# Designing an antibody against HypA

The starting design is an antibody Fv set against the bacterial hydrogenase maturation factor HypA.

Target sequence: MHEYAVTKGLIAIAVEEARKAGASKITLIRLVIGDLSTVIDESVQMYFDMLSEGTVAHGSKLEFRRVSARFHCKDCGIEFEKPKIGFDCPKCGKMGMLTDSGKEFYIESMEIE

Starting heavy chain (HC) and light chain (LC): VH: QVQLVQSGAEVKKPGSSVKVSCKASGGSISTFAISWVRQAPGQGLEWMGWIFAVFGSINYAQKFQGRVIITADESSNTAYMELNSLKSEDTAVYYCAKMAFFLLKKSTLRLANVMDIWGQGTMVTVSS VL: DIVLTQTPLSLPVSLGDQASISCRSSQSLVDSDGNTYLHWYLQKPGQSPKLLIYKASNRDSGVPDRFSGSGSGTDFTLKISRVEAEDLGVYFCSQTLRIRSITFGAGTKLELK

The predicted pose of the binder on its target:
């Protein structure tokens, strides 16, 4: 049901923005989803196909772009991708701090006609 | 048309917290992102963070990480910004603002992260 | 963080003058999509900021054509061809290149001599 709620919201946003732009159809929606998100692309696609029926979004292609989780080392100042194990800075070995990267979920862009 | 109406002015002591509300009308807060921006008296604008509520997507400015909490309540159509451990330099007008999509080229709508609709502002005064 | 430096901080004018306000960015504001993420706001006395120019050169709806924005990369200019009383206030540039980091210039106060 998590994917149901976010997909319903996604459609509402897309339809409203298309309406404001005077569009008759949405052909493509580009989504950005962080790797730390529990959202599954196939579930979003399934709910989208169901819930978009009767809207200007129906029949749109969904593109999914995944964003890696990134950490910040306070001591070295670098950002680094989440290692397989732990959160240690690859440069100095101290524990990194999670950034906001990897928790994204938003509509980056959409194509309309 | 979307409108944003904020809660009233507050006077706070150092070390306390403030929670400012931002009620939307003419649209659901779950269908757009809300930014929070502050302006100290006679000073410029400082971005604090944004929320895209329906997705649970929240981003904080590094300066405020750990002190600011941005939330939304869909049932009341209201976003909130809470600032903790207040200091005198936190005295400012706090604004909420709606972020926008813009049409690019002929047929592409893109999230521009620009603020097209602003609340009226909430003065928060921190004094001992 | 991306630093925006505005000059001048105060711009005294007479009505009918041409005015020019500069905004300089510490890094390029052109994204991989070819768009420039530099915007201008006007804050009139006692009011909230209002969007004026988006993506360097595009006027928001209802903005008079005496306002024009130009520039690319790191150097940007807002021009007012003939200043009117309603144009008085503080002008801010803002960048939105990175979703996690939105910053503003310090502002330029346009005021009567």
């Amino acid at each position: 049901m998590h994917e149901y709620a976010v997909t319903k919201g996604l459609i509402a946003i897309a339809v409203e923005e298309a309406r404001k732009a005077g569009a008759s159809k949405i052909t493509l929606i580009r989504l950005v989803i962080g790797d730390l998100s529990t959202v599954i692309d196939e579930s979003v696609q399934m709910y989208f196909d169901m819930l978009s029926e009767g809207t200007v979004a129906h029949g749109s292609k969904l593109e999914f772009r995944r964003v890696s989780a990134r950490f910040h080392c306070k001591d070295c100042g670098i950002e680094f991708e989440k290692p397989k194990i732990g959160f240690d800075c690859p440069k100095c070995g101290k524990m990194g701090m999670l950034t906001d990267s990897g928790k994204e979920f938003y509509i980056e862009s959409m194509e309309i006609e | 048309q979307v409108q944003l109406v904020q809660s009233g002015a507050e006077v706070k002591k150092p070390g306390s917290s403030v929670k400012v509300s931002c009620k939307a009308s003419g649209g659901s807060i779950s269908t757009f992102a809300i930014s929070w921006v502050r302006q100290a008296p006679g000073q410029g604008l400082e971005w604090m963070g944004w929320i895209f509520a329906v997705f649970g997507s929240i981003n904080y400015a590094q300066k405020f990480q750990g002190r600011v909490i941005i939330t939304a309540d869909e049932s009341s159509n209201t976003a909130y910004m809470e600032l903790n451990s207040l200091k005198s330099e936190d005295t400012a007008v706090y604004y909420c603002a709606k972020m926008a999509f813009f049409l690019l080229k002929k047929s592409t709508l893109r999230l521009a992260n620009v603020m097209d609709i602003w609340g009226q502002g909430t003065m928060v005064t921190v004094s001992s | 963080d991306i630093v925006l430096t505005q000059t001048p901080l105060s711009l005294p004018v007479s009505l009918g003058d041409q005015a020019s306000i500069s905004c300089r960015s510490s890094q390029s504001l052109v994204d991989s999509d070819g768009n420039t993420y530099l915007h201008w706001y006007l804050q009139k006395p006692g009011q909230s900021p209002k969007l004026l120019i988006y993506k360097a050169s595009n006027r928001d709806s209802g903005v008079p054509d005496r306002f024009s924005g130009s520039g690319s990369g790191t150097d940007f200019t807002l021009k007012i061809s003939r200043v009117e009383a309603e144009d008085l206030g503080v002008y801010f540039c803002s960048q939105t290149l990175r979703i996690r980091s939105i910053t503003f210039g310090a502002g330029t106060k346009l005021e009567l001599k």

Numbering is sequential along each chain, and residues without an HC or LC label belong to the target. All structures and binding outcomes here are computed, not measured.

CDR-H3 lies along a target strand, with the backbones of HC Ser107, HC Leu109 and HC Leu111 hydrogen-bonded to Ile112, Met110 and Glu108, respectively. HC Thr31, HC Phe52, HC Phe55 and HC Phe101 gather around Ile13 on a helix, while LC Ile99 rests on Tyr106. This design is the first running best.

## Design 1

Problem: What is the predicted binding consequence of HC T108Y?

Solution: Decline. HC Thr108 in CDR-H3 packs against Glu111 and hydrogen-bonds to it. Tyrosine only grazes that area, probably because its hydroxyl reaches too far to keep the bond. Threonine stays.

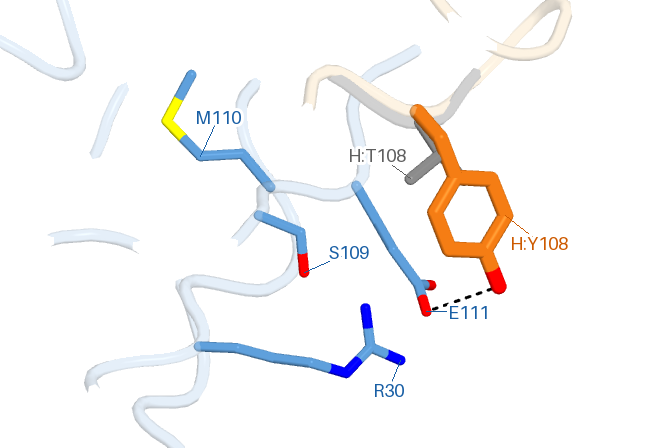
HC T108Y near Arg30, Ser109, Met110 and Glu111, with the old side chain gray, the new one orange and target residues blue. Here and below, any dashes link polar atoms that lie close in one sampled model; a bond that most other predictions lack is treated as absent in the text.

## Design 2

Problem: Up, down or flat: where does HC L109G send predicted binding?

Solution: Down, sharply. HC Leu109 nestles between Glu17 and Ala21 on the helix and Met110 and Ile112 on the strand. With glycine, no reliable complex emerges. Removing the side chain likely empties a greasy pocket and loosens the loop.

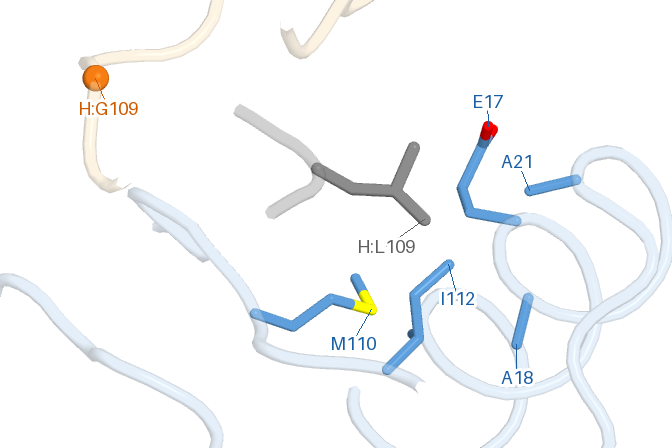
HC L109G overlaid on the earlier pose, near Glu17, Ala21, Met110 and Ile112.

## Design 3

Problem: True or false: HC S107H + L109D strengthens predicted binding.

Solution: False; it gets much weaker. The original residues both pair with the target strand, and the variant has no dependable pose. Burying aspartate in a nonpolar pocket beside Glu17 is plausibly costly, though the histidine's share cannot be separated.

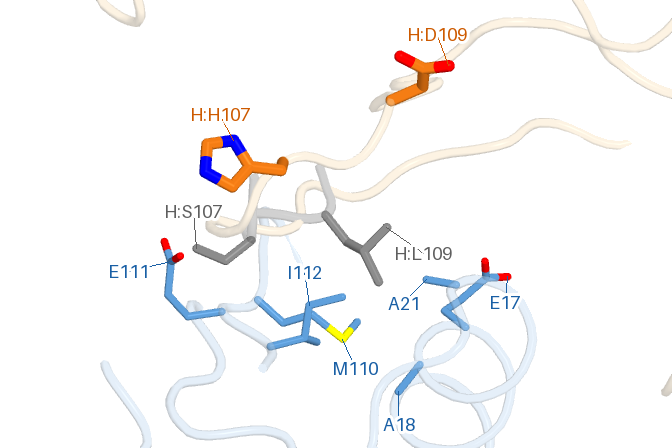
HC S107H + L109D overlaid on the earlier pose, near Glu17, Ala21, Met110 and Ile112.

## Design 4

Problem: Which word describes the modelled effect of HC L109F on binding?

Solution: Decline, and a large one. Phenylalanine is hydrophobic like leucine, yet the complex cannot be placed with confidence. The pocket seems to select for shape as well as greasiness.

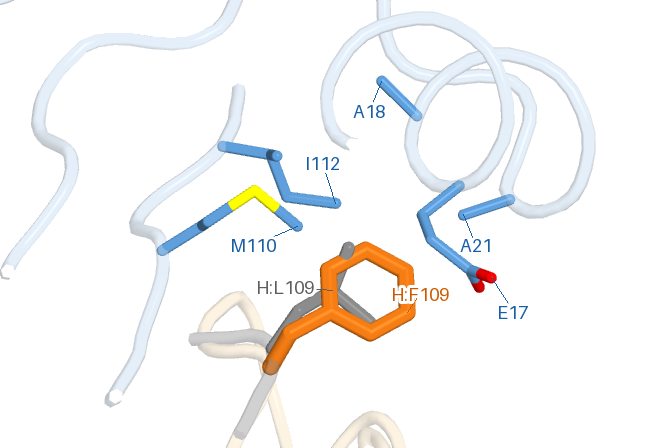
HC L109F beside Glu17, Ala21, Met110 and Ile112.

## Design 5

Problem: Is predicted binding up, down or flat with HC G56E + L103V?

Solution: Up. HC position 56, in CDR-H2, has no lasting target contact before or after, and HC position 103, in CDR-H3, gives up a faint touch on Ile112. Nearby, HC Phe102 takes over Glu17 and Ile107 from HC Phe101, and HC Leu104 settles on Ile112, while HC Phe52 leaves Tyr106. The loop may be better seated, but neither mutation can be credited alone. Both enter the running best.

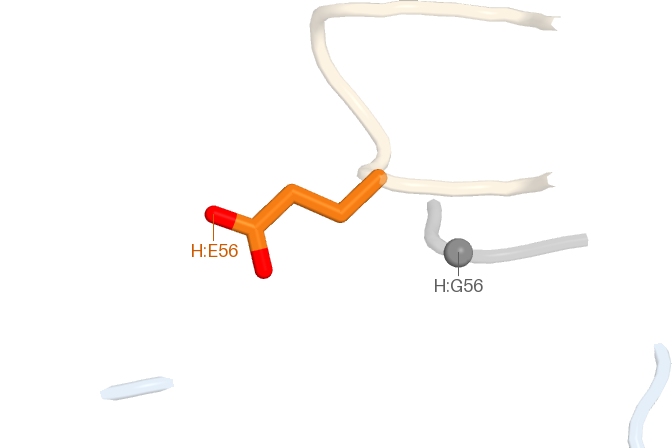
HC G56E, with no target residue close enough to draw.

## Design 6

Problem: True or false: HC L109Y is expected to strengthen binding.

Solution: False; expected binding falls steeply. Leucine's fit against Ala21, Met110 and Ile112 gives way to an uncertain pose. As with phenylalanine, a broad ring probably overfills the space.

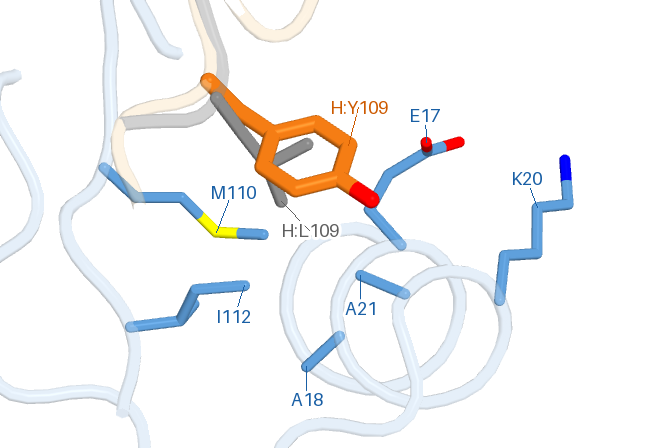
HC L109Y beside Glu17, Lys20, Ala21, Met110 and Ile112.

## Design 7

Problem: Sum up the predicted binding effect of HC T31R.

Solution: Improvement. In the running best, HC Thr31 in CDR-H1 only brushes Ile13 and Glu17. Arginine packs on Ile13 and forms a salt bridge with Glu16. Its long stem and positive tip appear to suit this mixed hydrophobic and acidic surface. The mutation is carried forward.

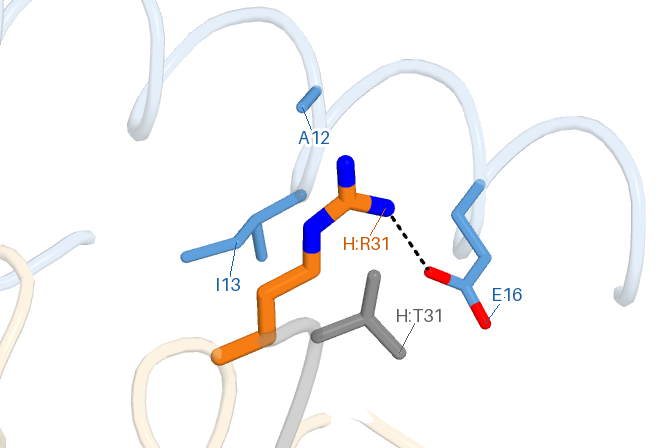
HC T31R beside Ala12, Ile13 and Glu16.

## Design 8

Problem: Up, down or flat: how does HC N59Y + LC R100L affect computed binding?

Solution: Flat. HC Asn59 grazes Asp100, and LC Arg100 now sits near the like-charged Arg70. Neither replacement holds a target contact, although LC Asp31 gains a hydrogen bond to Tyr106. Any relief of repulsion brings no clear net benefit, so the running best stands.

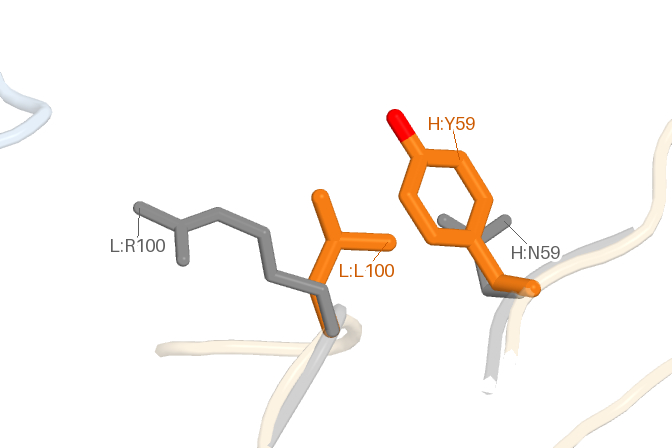
HC N59Y + LC R100L, with the old binder overlaid on the new pose and no target residue close enough to draw.

## Design 9

Problem: True or false: LC I99F strengthens modelled binding.

Solution: False; it weakens. LC Ile99 in CDR-L3 packs against Tyr106, and phenylalanine loses that contact. The compact, branched side chain apparently fits better in this pose, and it stays.

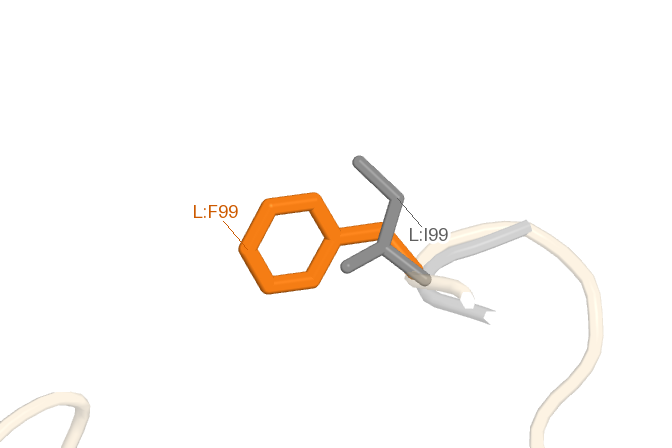
LC I99F, with the old binder overlaid on the new pose and no target residue close enough to draw.

## Design 10

Problem: What does HC F32Y do to predicted binding?

Solution: Improvement. HC Phe32 in CDR-H1 has no stable target contact, whereas tyrosine lies against Lys20. Its ring can cover the lysine's stem, and its hydroxyl may suit the polar surroundings. This becomes the running best.

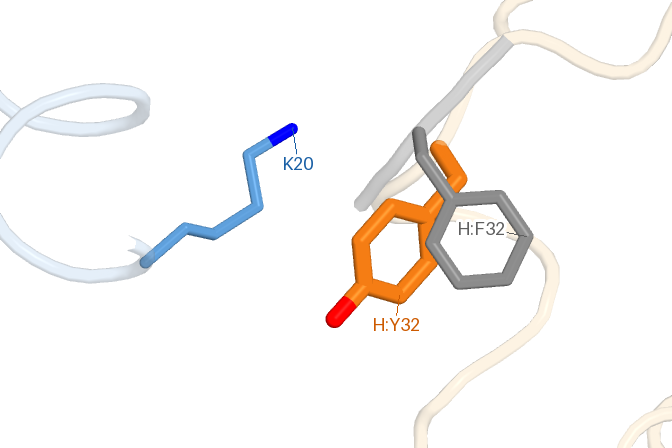
HC F32Y beside Lys20, with the old binder overlaid on the new pose.

## Design 11

Problem: Does HC A33M + S57G move expected binding up, down or leave it flat?

Solution: Down, by a wide margin. Neither position, in CDR-H1 and CDR-H2 respectively, steadily touches the target before or after. HC Phe101 regains Glu17, but HC Phe55 leaves Glu16, LC Ser32 stops packing on Glu104, and LC Asp33 loses its bond to Tyr106. The harm looks indirect.

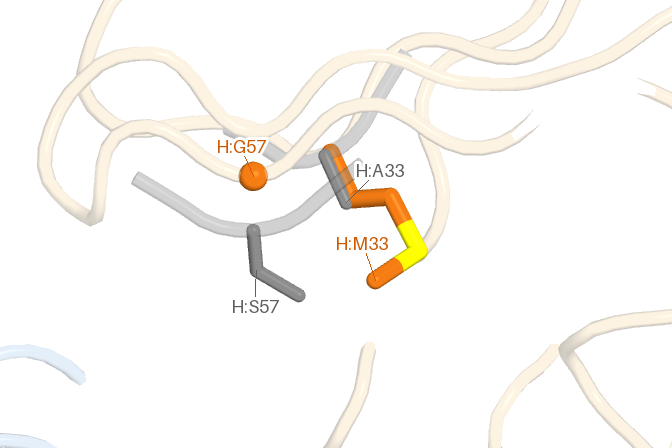
HC A33M + S57G, with no target residue close enough to draw.

## Design 12

Problem: True or false: HC A33M alone strengthens predicted binding.

Solution: False; it gets far weaker, so methionine suffices for a large loss. It makes no target contact itself, but HC Phe55 slips off Ala12 and Glu16, and LC Ser32 off Val67. The extra bulk may displace neighboring loops. Alanine stays.

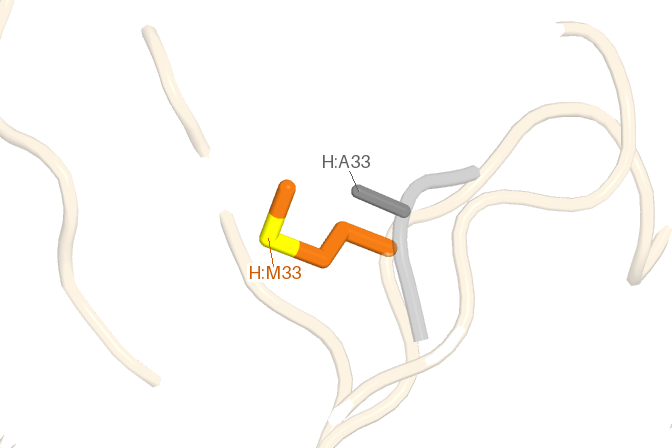
HC A33M, with no target residue close enough to draw.

## Design 13

Problem: Give a verdict on the computed binding effect of HC F101R + LC G34Q.

Solution: Decline. HC Phe101 lightly touches Glu17, and LC Gly34 skims Arg65; neither replacement keeps a contact. The antibody shifts, gaining packing on Val6 and Ile13 while HC Arg31 and HC Tyr32 release Lys20. Either mutation could be responsible.

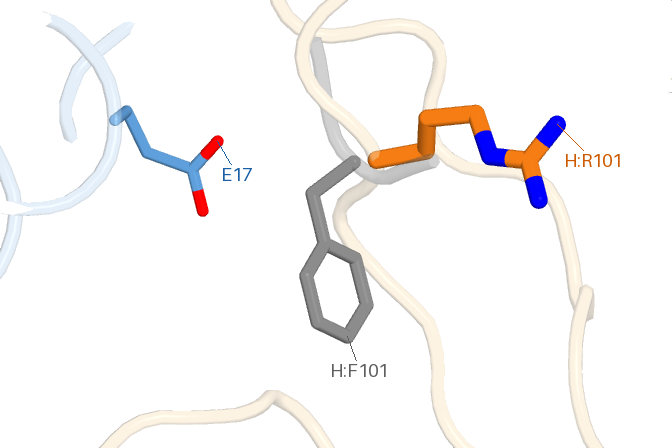
HC F101R near Glu17.

## Design 14

Problem: Up, down or flat: what is predicted for binding with HC V114A?

Solution: Down. Neither side chain at this CDR-H3 position engages the target, yet LC Ser32 loses Glu104 and LC Asp33 loses its bond to Tyr106. Valine may help brace the loops from behind.

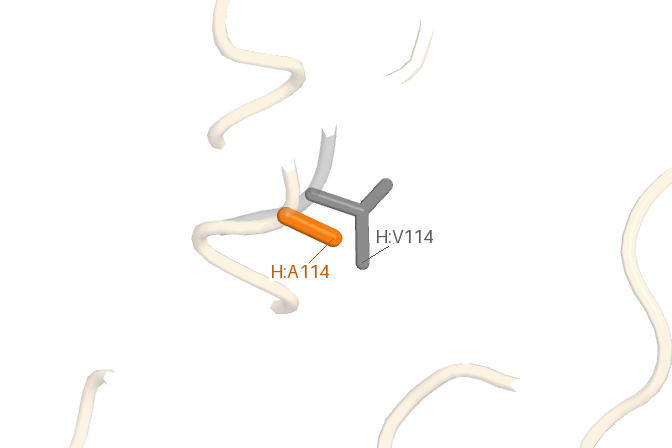
HC V114A, with no target residue close enough to draw.

## Design 15

Problem: True or false: HC N113P should strengthen binding in the model.

Solution: False; modelled binding drops greatly. Neither residue holds a target contact, but proline restricts the backbone and may reshape CDR-H3. The pose moves, with HC Phe55 reaching Leu10 and Phe105 as CDR-H1 lets go of Lys20.

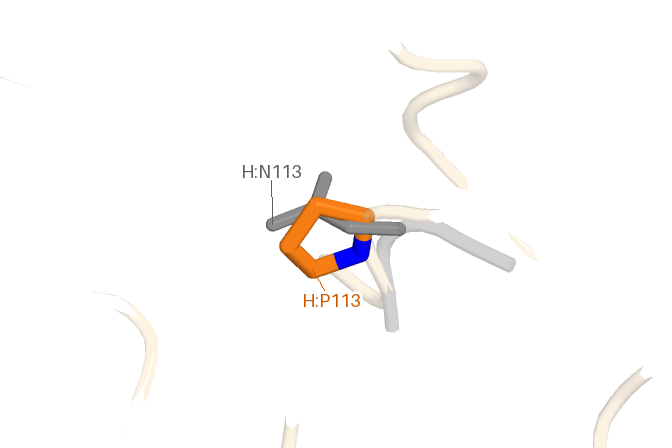
HC N113P, with no target residue close enough to draw.

## Design 16

Problem: What verdict captures the predicted binding consequence of HC L109Q + L111I?

Solution: Decline, a severe one. HC Leu109 fills its pocket and HC Leu111 packs on Tyr106 and Glu108, but the variant yields no trustworthy pose. Polar glutamine is a likely culprit given the other results at HC position 109, though isoleucine is untested alone.

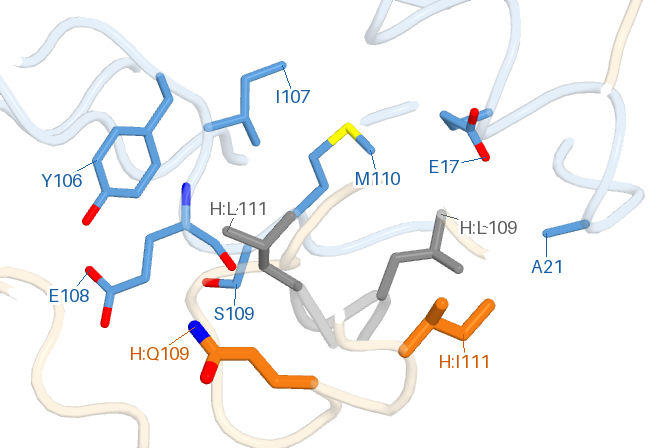
HC L109Q + L111I overlaid on the earlier pose, near Ala21, Tyr106, Glu108 and Met110.

## Design 17

Problem: With HC L111W, is predicted binding up, down or flat?

Solution: Down. Tryptophan keeps leucine's contact with Tyr106 and backbone bond to Glu108, but loses the packing on Glu108. The antibody shifts, and CDR-H1 again leaves Lys20. The larger ring seems to fit only at the expense of the wider interface.

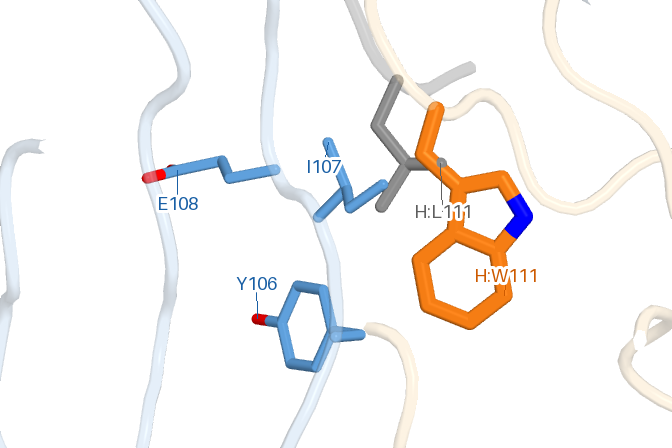
HC L111W beside Tyr106, Ile107 and Glu108.

## What HypA wants from a binder

The best overall is design 10, carrying HC T31R + F32Y + G56E + L103V. Its predicted binding is far better than the starting design's, and its interface is confidently modelled.

Final sequence: VH: QVQLVQSGAEVKKPGSSVKVSCKASGGSISRYAISWVRQAPGQGLEWMGWIFAVFESINYAQKFQGRVIITADESSNTAYMELNSLKSEDTAVYYCAKMAFFVLKKSTLRLANVMDIWGQGTMVTVSS VL: DIVLTQTPLSLPVSLGDQASISCRSSQSLVDSDGNTYLHWYLQKPGQSPKLLIYKASNRDSGVPDRFSGSGSGTDFTLKISRVEAEDLGVYFCSQTLRIRSITFGAGTKLELK

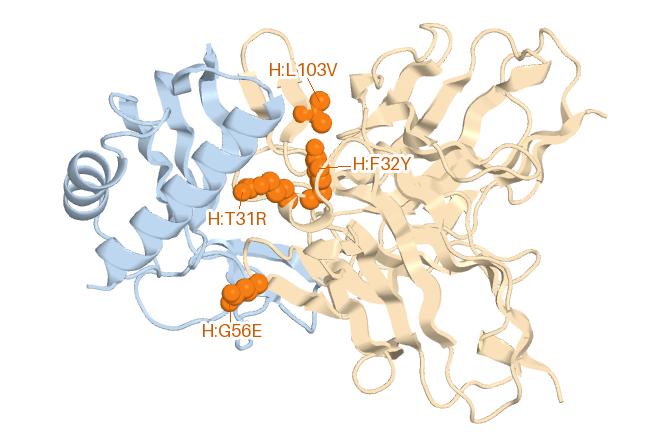
The final complex, with HypA pale blue, the antibody pale orange and the side chains that differ from the start as orange spheres.

The predictions favor a CDR-H3 that pairs with the strand from Glu108 to Ile112. They prefer leucine at HC 109 for the pocket by Ala21, Met110 and Ile112, a small hydrogen-bonding threonine at HC 108 for Glu111, and leucine at HC 111 against Tyr106. HC Phe102 and HC Leu104 add hydrophobic cover.

On the helix, they favor a long positive side chain at HC 31 for Glu16 and tyrosine at HC 32 for Lys20, with HC Phe55 covering Ala12 and Ile13. LC Ser32 and LC Asp33 hold the region around Glu104 and Tyr106, and LC Arg98 forms a salt bridge with Asp100.

The predictions disfavor replacing HC Leu109, and putting aromatic rings at HC 108, HC 111 or LC 99. They also caution against bulk at HC 33, proline at HC 113 and trimming HC Val114, positions that seem to support the interface without touching the target.